# Fitting a nanobody to the loops of a bacterial deaminase

How does a binder grip a surface made mostly of loops? This site on a bacterial deaminase mixes nonpolar leucines and prolines with acidic side chains and exposed backbone, so a partner must cover greasy patches without stranding the polar groups beside them.

Target sequence: MTLTQILTDRAPRPMGPYSQAVRLGDMIFVSGQLPLDERGNLIGSGDIRIQTKAVLENLGTILKEAGSSLEKVAKTTVFLANLDDFVAMNEVYAHMFSSPYPARSTVEVSRFPGHILIEIDCIALA

Starting nanobody (VHH): QVQLVESGGGSVQAGGSLRLSCAASGVTISDYEMGWFRQAPGKQREFVAAINAADGTTYYADSVKGRFTITRDNAKNTMYLQMDSLKPEDTAVYYCNAVRIDSSGRFLDYWGQGTQVTVSS

The predicted pose of the binder on its target:
């Protein structure tokens, strides 16, 4: 098996030594998404609900480029700046997925740059 | 050298008003996502307000919506926070923040030293 790069200009481009996503066989691994538009501008500074939606939309856009969708996500990892945002994040998250829901980890990180509250990565079926 | 210097803090009775200033040097604030954060003793630092670099859209924490107003004056390279209808729970150290992602993907994330706001009941 070989890794195939997935890249779309409709989501934030990689700004370092990583792929936006890679496909390995039947699985797609998507890099952690920040609440940025396709030009790299912050969306919803300080608003967890706006940022969660933006991050999940970025995941969806990247998955669509790979021929997949949020409906095929098997696993997410949610990184929060503050666990007090869990309920508000979860309300938005619940509307973006349906049963069977992805497996999920949610953790608080020590720091994001000041206005960023959330990052999410995922693994999806191709 | 980048410096963000907050001023305008102080003590005020509940219902009163204060205006905070964040004077910046070493950066042009119109290139940065500018924001205010606050930290009460024993609590995590929390978001208060921000102004988006690209389109000037303002964002507010739910606890301050309708009471606080963030503005910037690009000619003076200064950001402001007008705080009206102050409550004791607004008591905190208030920090100015400037963040930007540069063309190499590096986060530029600068903080001021903070200014104390105390609201007595």

All structures here are modeled, and every effect on binding is computed, not measured. Each variant is built on the best design so far, called the baseline. Numbering runs sequentially along each chain, without an antibody scheme.

## The target's Leu42 and Pro113 loops

Problem: In the binder's CDR2, Tyr59 lies against target Gly44 and Ser45 and hydrogen-bonds to the Gly44 backbone. What does Y59I do?

Solution: It is predicted to impair binding, and the baseline stays. No reliable binding arrangement emerges, but a shorter, beta-branched side chain may struggle to reach this loop.

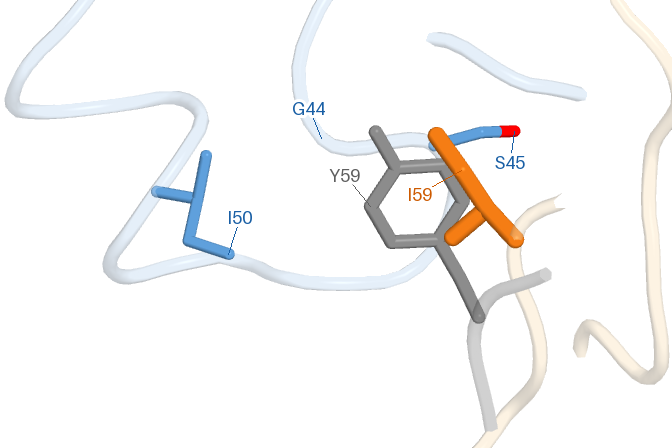
Y59I, with the old side chain in gray, the new in orange, and target Gly44, Ser45 and Ile50 in blue. Only one of the repeated predictions is pictured each time, with dashes for its possible hydrogen bonds; some don't hold up in repeat predictions, and the text doesn't count them.

Problem: Glu33 in CDR1 contacts target Leu42 and His115 and hydrogen-bonds to Ser45, while Ser104 in CDR3 grazes target Met15. How do E33T and S104Q fare together?

Solution: The pair comes out ahead in the prediction and enters the baseline. Thr33 keeps both packing contacts without the hydrogen bond, and Gln104 still only grazes Met15. Removing a charge beside leucine may help, but neither edit is tested alone.

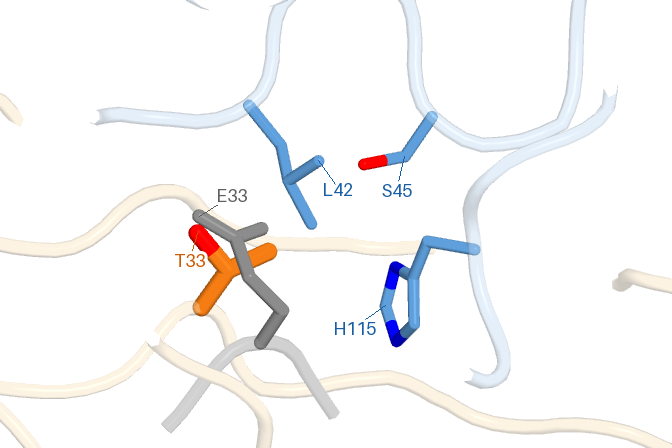
E33T beside target Leu42, Ser45 and His115.

Problem: CDR3's Asp109 rests on target Pro113 and hydrogen-bonds to the Gly114 backbone. What happens with D109E, one methylene longer?

Solution: The variant is predicted to bind more tightly and becomes the baseline. Glu109 makes the same contacts, so they do not explain the gain; perhaps the extra reach eases the geometry.

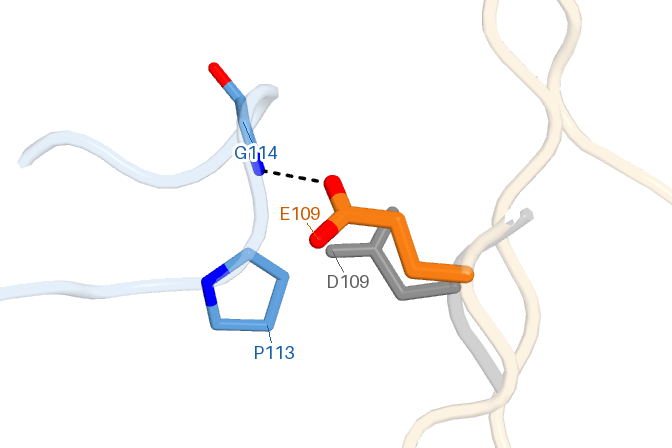
D109E beside target Pro113 and Gly114.

Problem: Binder Tyr59 still covers target Gly44 and Ser45, with its hydrogen bond intact. What does the flexible thioether of Y59M do here?

Solution: The edit is predicted to destabilize the complex and is set aside. Met59 touches target Gly44 and Asp47, which in this pose apparently does not repay losing the hydrogen bond and the Ser45 contact.

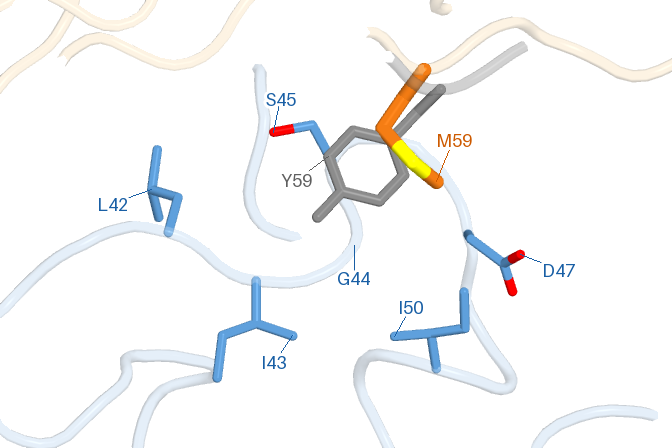
Y59M with target Leu42 through Ser45, Asp47 and Ile50.

Problem: Binder Thr33 now leans only on target Leu42. What follows from T33I, which keeps the branch but drops the hydroxyl?

Solution: This variant falls far behind in the prediction, so threonine stays. Ile33 reaches target His115 as well as Leu42, but the partly polar space may suit a smaller, less greasy group.

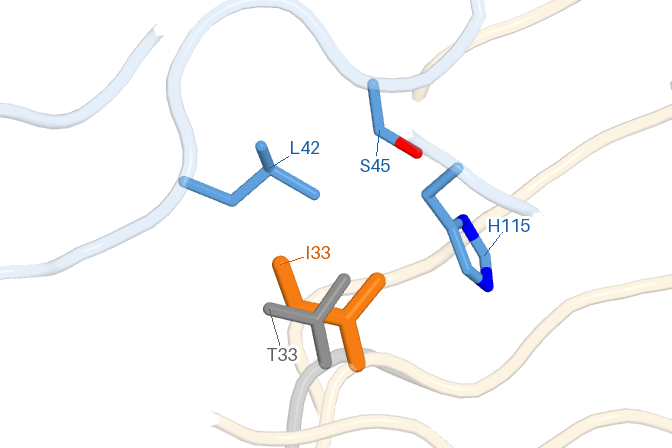
T33I among target Leu42, Ser45 and His115.

Problem: Binder Glu109 contacts target Pro113 and hydrogen-bonds to the Gly114 backbone. How does an aromatic ring fare there, with E109Y?

Solution: It is predicted to impair binding severely and is discarded. The model cannot place this variant with confidence. A rigid ring plausibly cannot reproduce a carboxylate's approach to the backbone.

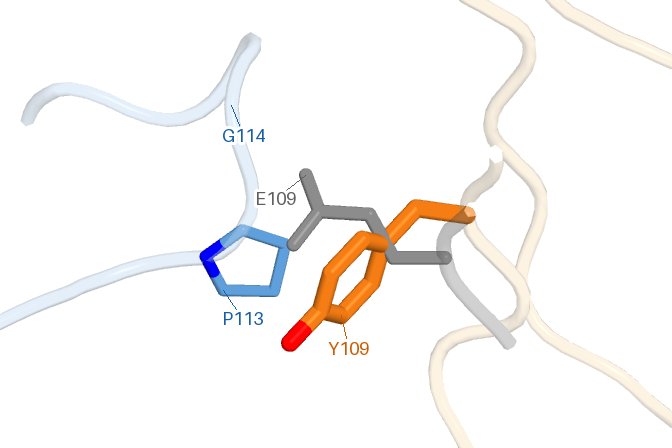
E109Y next to target Pro113 and Gly114.

## CDR3 and the surface around target Met15 and Leu36

Problem: Binder Asp102 only brushes target Met15. What comes of trading its charge for a phenyl ring with D102F?

Solution: The edit is predicted to stabilize the complex and is carried forward. Phe102 itself hardly meets the target, but its neighbors shift. Binder Ile101 gains target Ile116, Gln104 gains Leu34, and Arg106 hydrogen-bonds to the Met15 backbone. Meanwhile, Ile101 leaves Met15, and binder Phe107 leaves Leu34 and Ile116. The benefit is probably indirect, arising from how CDR3 settles.

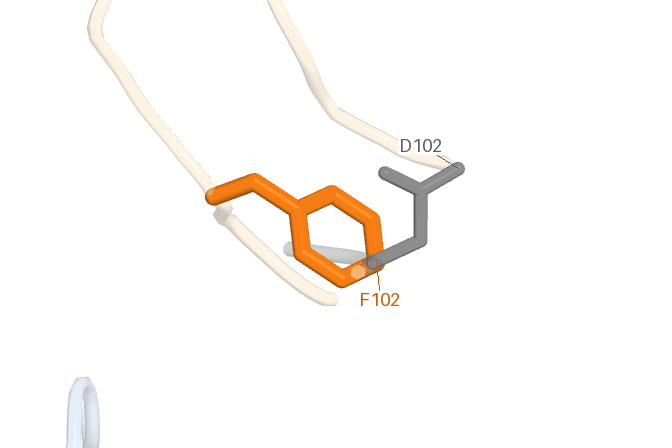
D102F, with the old binder overlaid on the new pose and no target residue close enough to draw.

Problem: Binder Thr33 touches target Leu42, and Ile101 nestles among target Leu36, Pro113 and Ile116. What do T33L and I101V do together?

Solution: The variant is predicted to bind more weakly, and neither edit is kept. Leu33 adds target His115, while Val101 retains only Ile116. Extra bulk at 33, lost packing at 101, or both could be responsible.

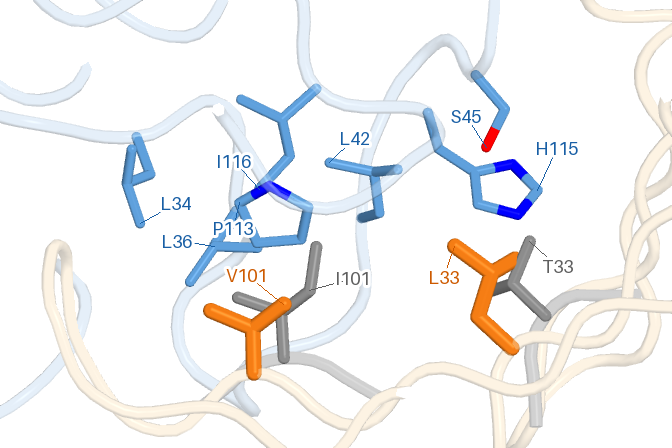
I101V and T33L with target residues including Leu36, Leu42, Pro113, His115 and Ile116.

Problem: Binder Ile101 has nonpolar partners in target Leu36, Pro113 and Ile116. How does I101R, long and positively charged, compare?

Solution: It comes out about level in the prediction, so the baseline keeps isoleucine. Arg101 lies against target Met15 and Leu36 and hydrogen-bonds to Tyr18 and the Arg13 backbone. Binder Gln104 and Gly105 form backbone hydrogen bonds with Met15, replacing Arg106's, and Phe107 takes over target Leu34 from Gln104. The new polar contacts seem to offset the lost packing.

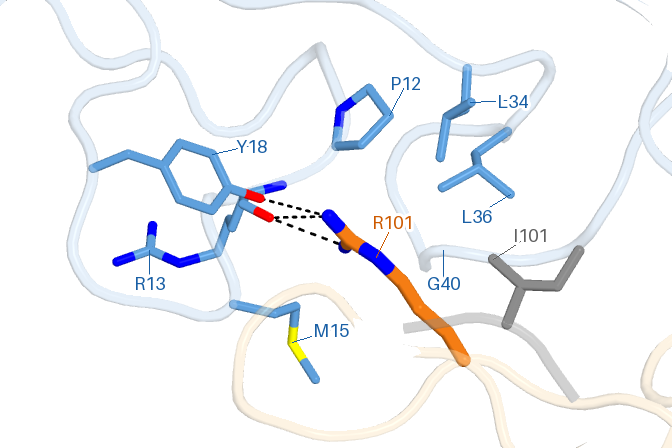
I101R with target residues including Arg13, Met15, Tyr18 and Leu36.

## CDR2 along the target's Leu42 loop

Problem: Binder Tyr59 retains its contacts with target Gly44 and Ser45, including the backbone hydrogen bond. What does Y59M do in a baseline that carries Phe102?

Solution: Here it is predicted to improve binding, and it is adopted. Met59 stretches along target Leu42, Ile43, Gly44 and Ser45. Binder Phe47 gains target His115 and Asn52 gains Asn41, although binder Asp55 approaches the like-charged target Asp37. Only D102F separates the two Y59M variants, suggesting that methionine pays off when the pose lets it follow the loop.

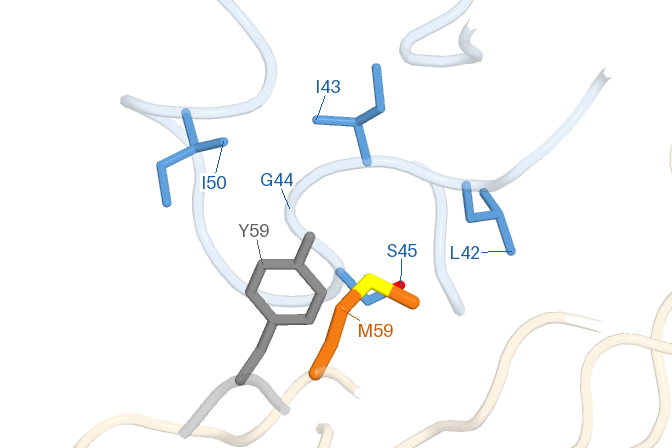
Y59M with target Leu42 through Ser45 and Ile50.

## Around target His115 and Ile116

Problem: Gly35 in CDR1 makes only glancing contact with target His115. What is the effect of G35R?

Solution: It is predicted to destabilize the complex greatly, and glycine remains. With no trustworthy pose, the cause is uncertain, though there may be no room for arginine.

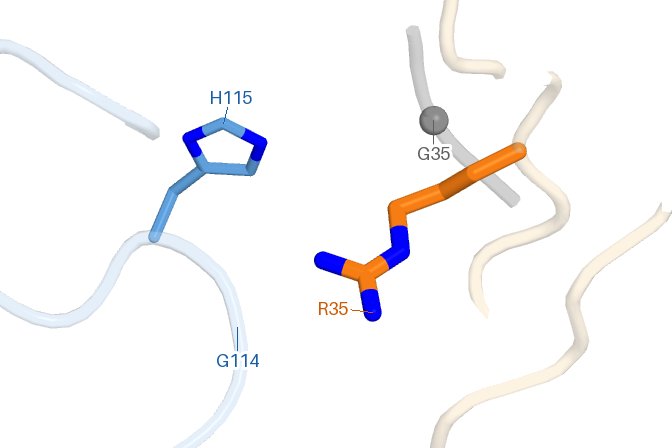
G35R near target Gly114 and His115.

Problem: Binder Ile101 now contacts target Leu36, Leu42, Pro113 and Ile116. How does this patch respond to I101Y?

Solution: The variant is predicted to bind far more weakly and is dropped. Tyr101 keeps those partners and adds His115. Binder Ala54, Phe102 and Ser103 gain contacts, while Thr33 loses target Leu42 and Met59 loses Ile43. The contacts alone do not explain so large a penalty; the ring may wedge its neighbors out of place.

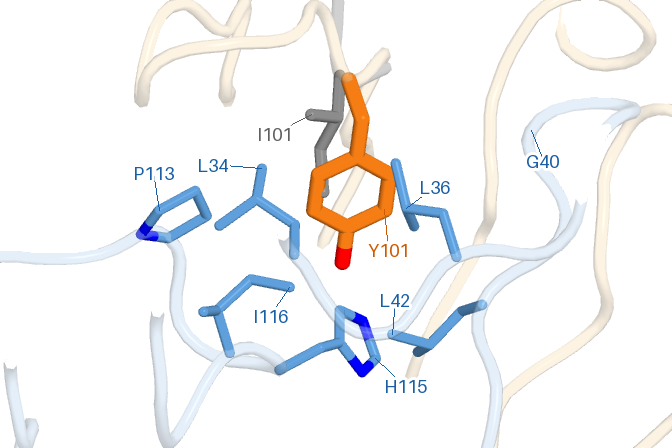
I101Y with target residues including Leu36, Leu42, Pro113, His115 and Ile116.

Problem: With binder Ile101 in that same nonpolar cluster, what about the smaller, polar I101T?

Solution: It lands far behind in the prediction, leaving the baseline unchanged. Thr101 merely skims target Leu34, Leu36 and Ile116, although binder Val99 picks up Pro113. Threonine probably leaves the patch underfilled.

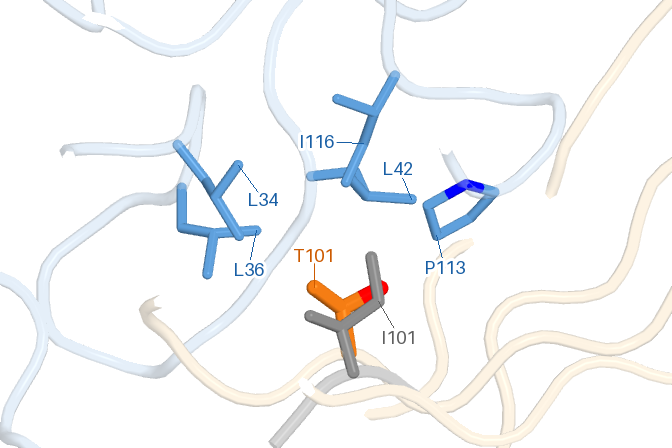
I101T with target Leu34, Leu36, Leu42, Pro113 and Ile116.

Problem: Binder Gly35 sits at the edge of target His115, to which CDR3's Asn97 hydrogen-bonds. What happens when G35D and N97H are combined?

Solution: Together they are predicted to impair binding sharply, and both are rejected. The modeled arrangement is too uncertain to read. Aspartate may crowd His115, or replacing Asn97 may cost its hydrogen bond.

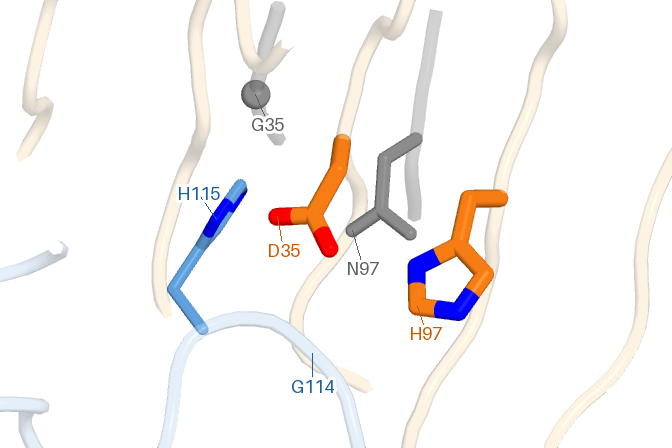
G35D and N97H near target Gly114 and His115.

Problem: Binder Asp55 hydrogen-bonds to target Asn41 near the acidic Asp37, while Gly35 grazes target His115. How does G35D fare alongside D55P?

Solution: Predicted binding is much weaker, so the baseline holds. Again there is no dependable pose. Every variant replacing Gly35 shares this result, which suggests tight space there, though proline could also distort CDR2.

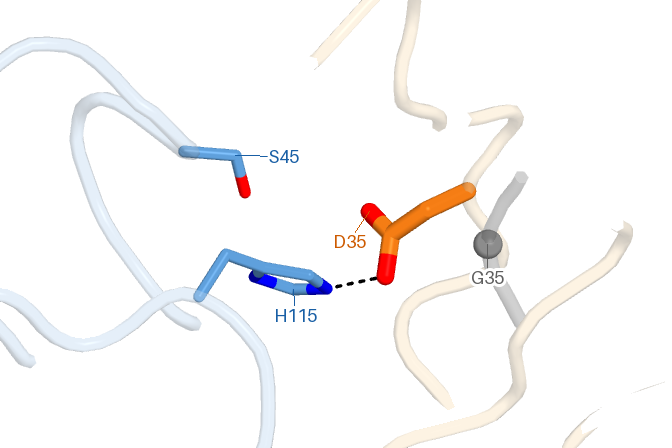
G35D near target Ser45 and His115.

## The flanks at target Ser45 and Arg111

Problem: Binder Met59 spans target Leu42 through Ser45, and Phe107 lies against target Arg111 and Pro113. What do the polar edits M59S and F107Q bring?

Solution: They are predicted to destabilize the complex strongly and are not kept. Ser59 scarcely reaches Ser45, and Gln107 retains only Pro113. Binder Phe47 and Asn52 also lose their packing against target His115 and Asn41, respectively. Reduced coverage is the likely cause, though each edit's share is unknown.

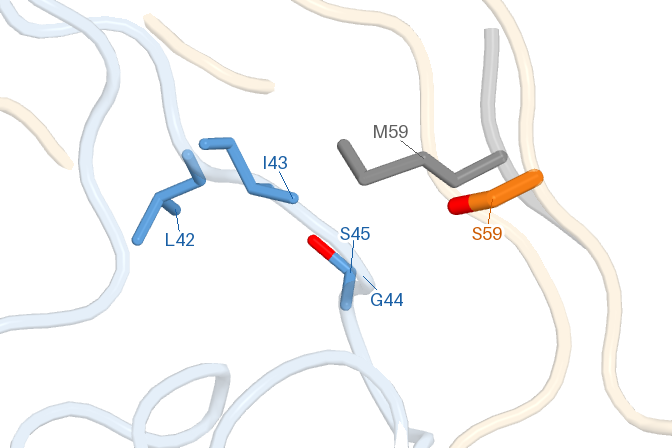
M59S beside target Leu42, Ile43, Gly44 and Ser45.

## The whole interface

The best design carries E33T, Y59M, D102F, S104Q and D109E. It comes out far ahead of the starting nanobody in the prediction, with a confidently modeled interface.

Final sequence: QVQLVESGGGSVQAGGSLRLSCAASGVTISDYTMGWFRQAPGKQREFVAAINAADGTTMYADSVKGRFTITRDNAKNTMYLQMDSLKPEDTAVYYCNAVRIFSQGRFLEYWGQGTQVTVSS

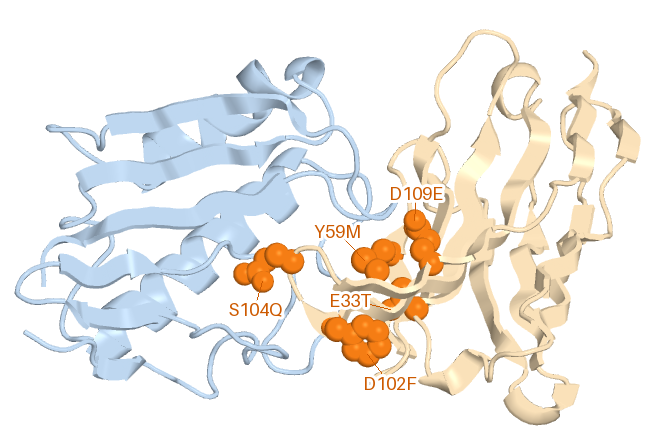
The final complex, with the target in pale blue, the binder in pale orange and the changed side chains as orange spheres.

The predictions favor nonpolar side chains that fit closely. Binder Ile101 bridges target Leu36, Leu42, Pro113 and Ile116, and Phe107 covers Arg111 and Pro113. Binder Met59 follows the Leu42 loop, but beats tyrosine only with Phe102 present. Framework Phe37 and Phe47, with CDR3's Val99, surround target His115.

Around this packing, they favor well-placed polar groups: a small Thr33 against target Leu42, Asn97 bonding to target His115, and Asn52 and Glu109 bonding to the target backbone at Leu42 and Gly114. In the final model, binder Gln104 also bonds to target Tyr18 and the Gly32 backbone.

On the binder, the predictions argue against charged replacements for Gly35, larger aliphatic groups at 33, isoleucine at 59, tyrosine at 101 or 109, threonine at 101, and making both 59 and 107 smaller and polar. They favor a side chain that suits the surrounding pose over one that simply touches more of the target.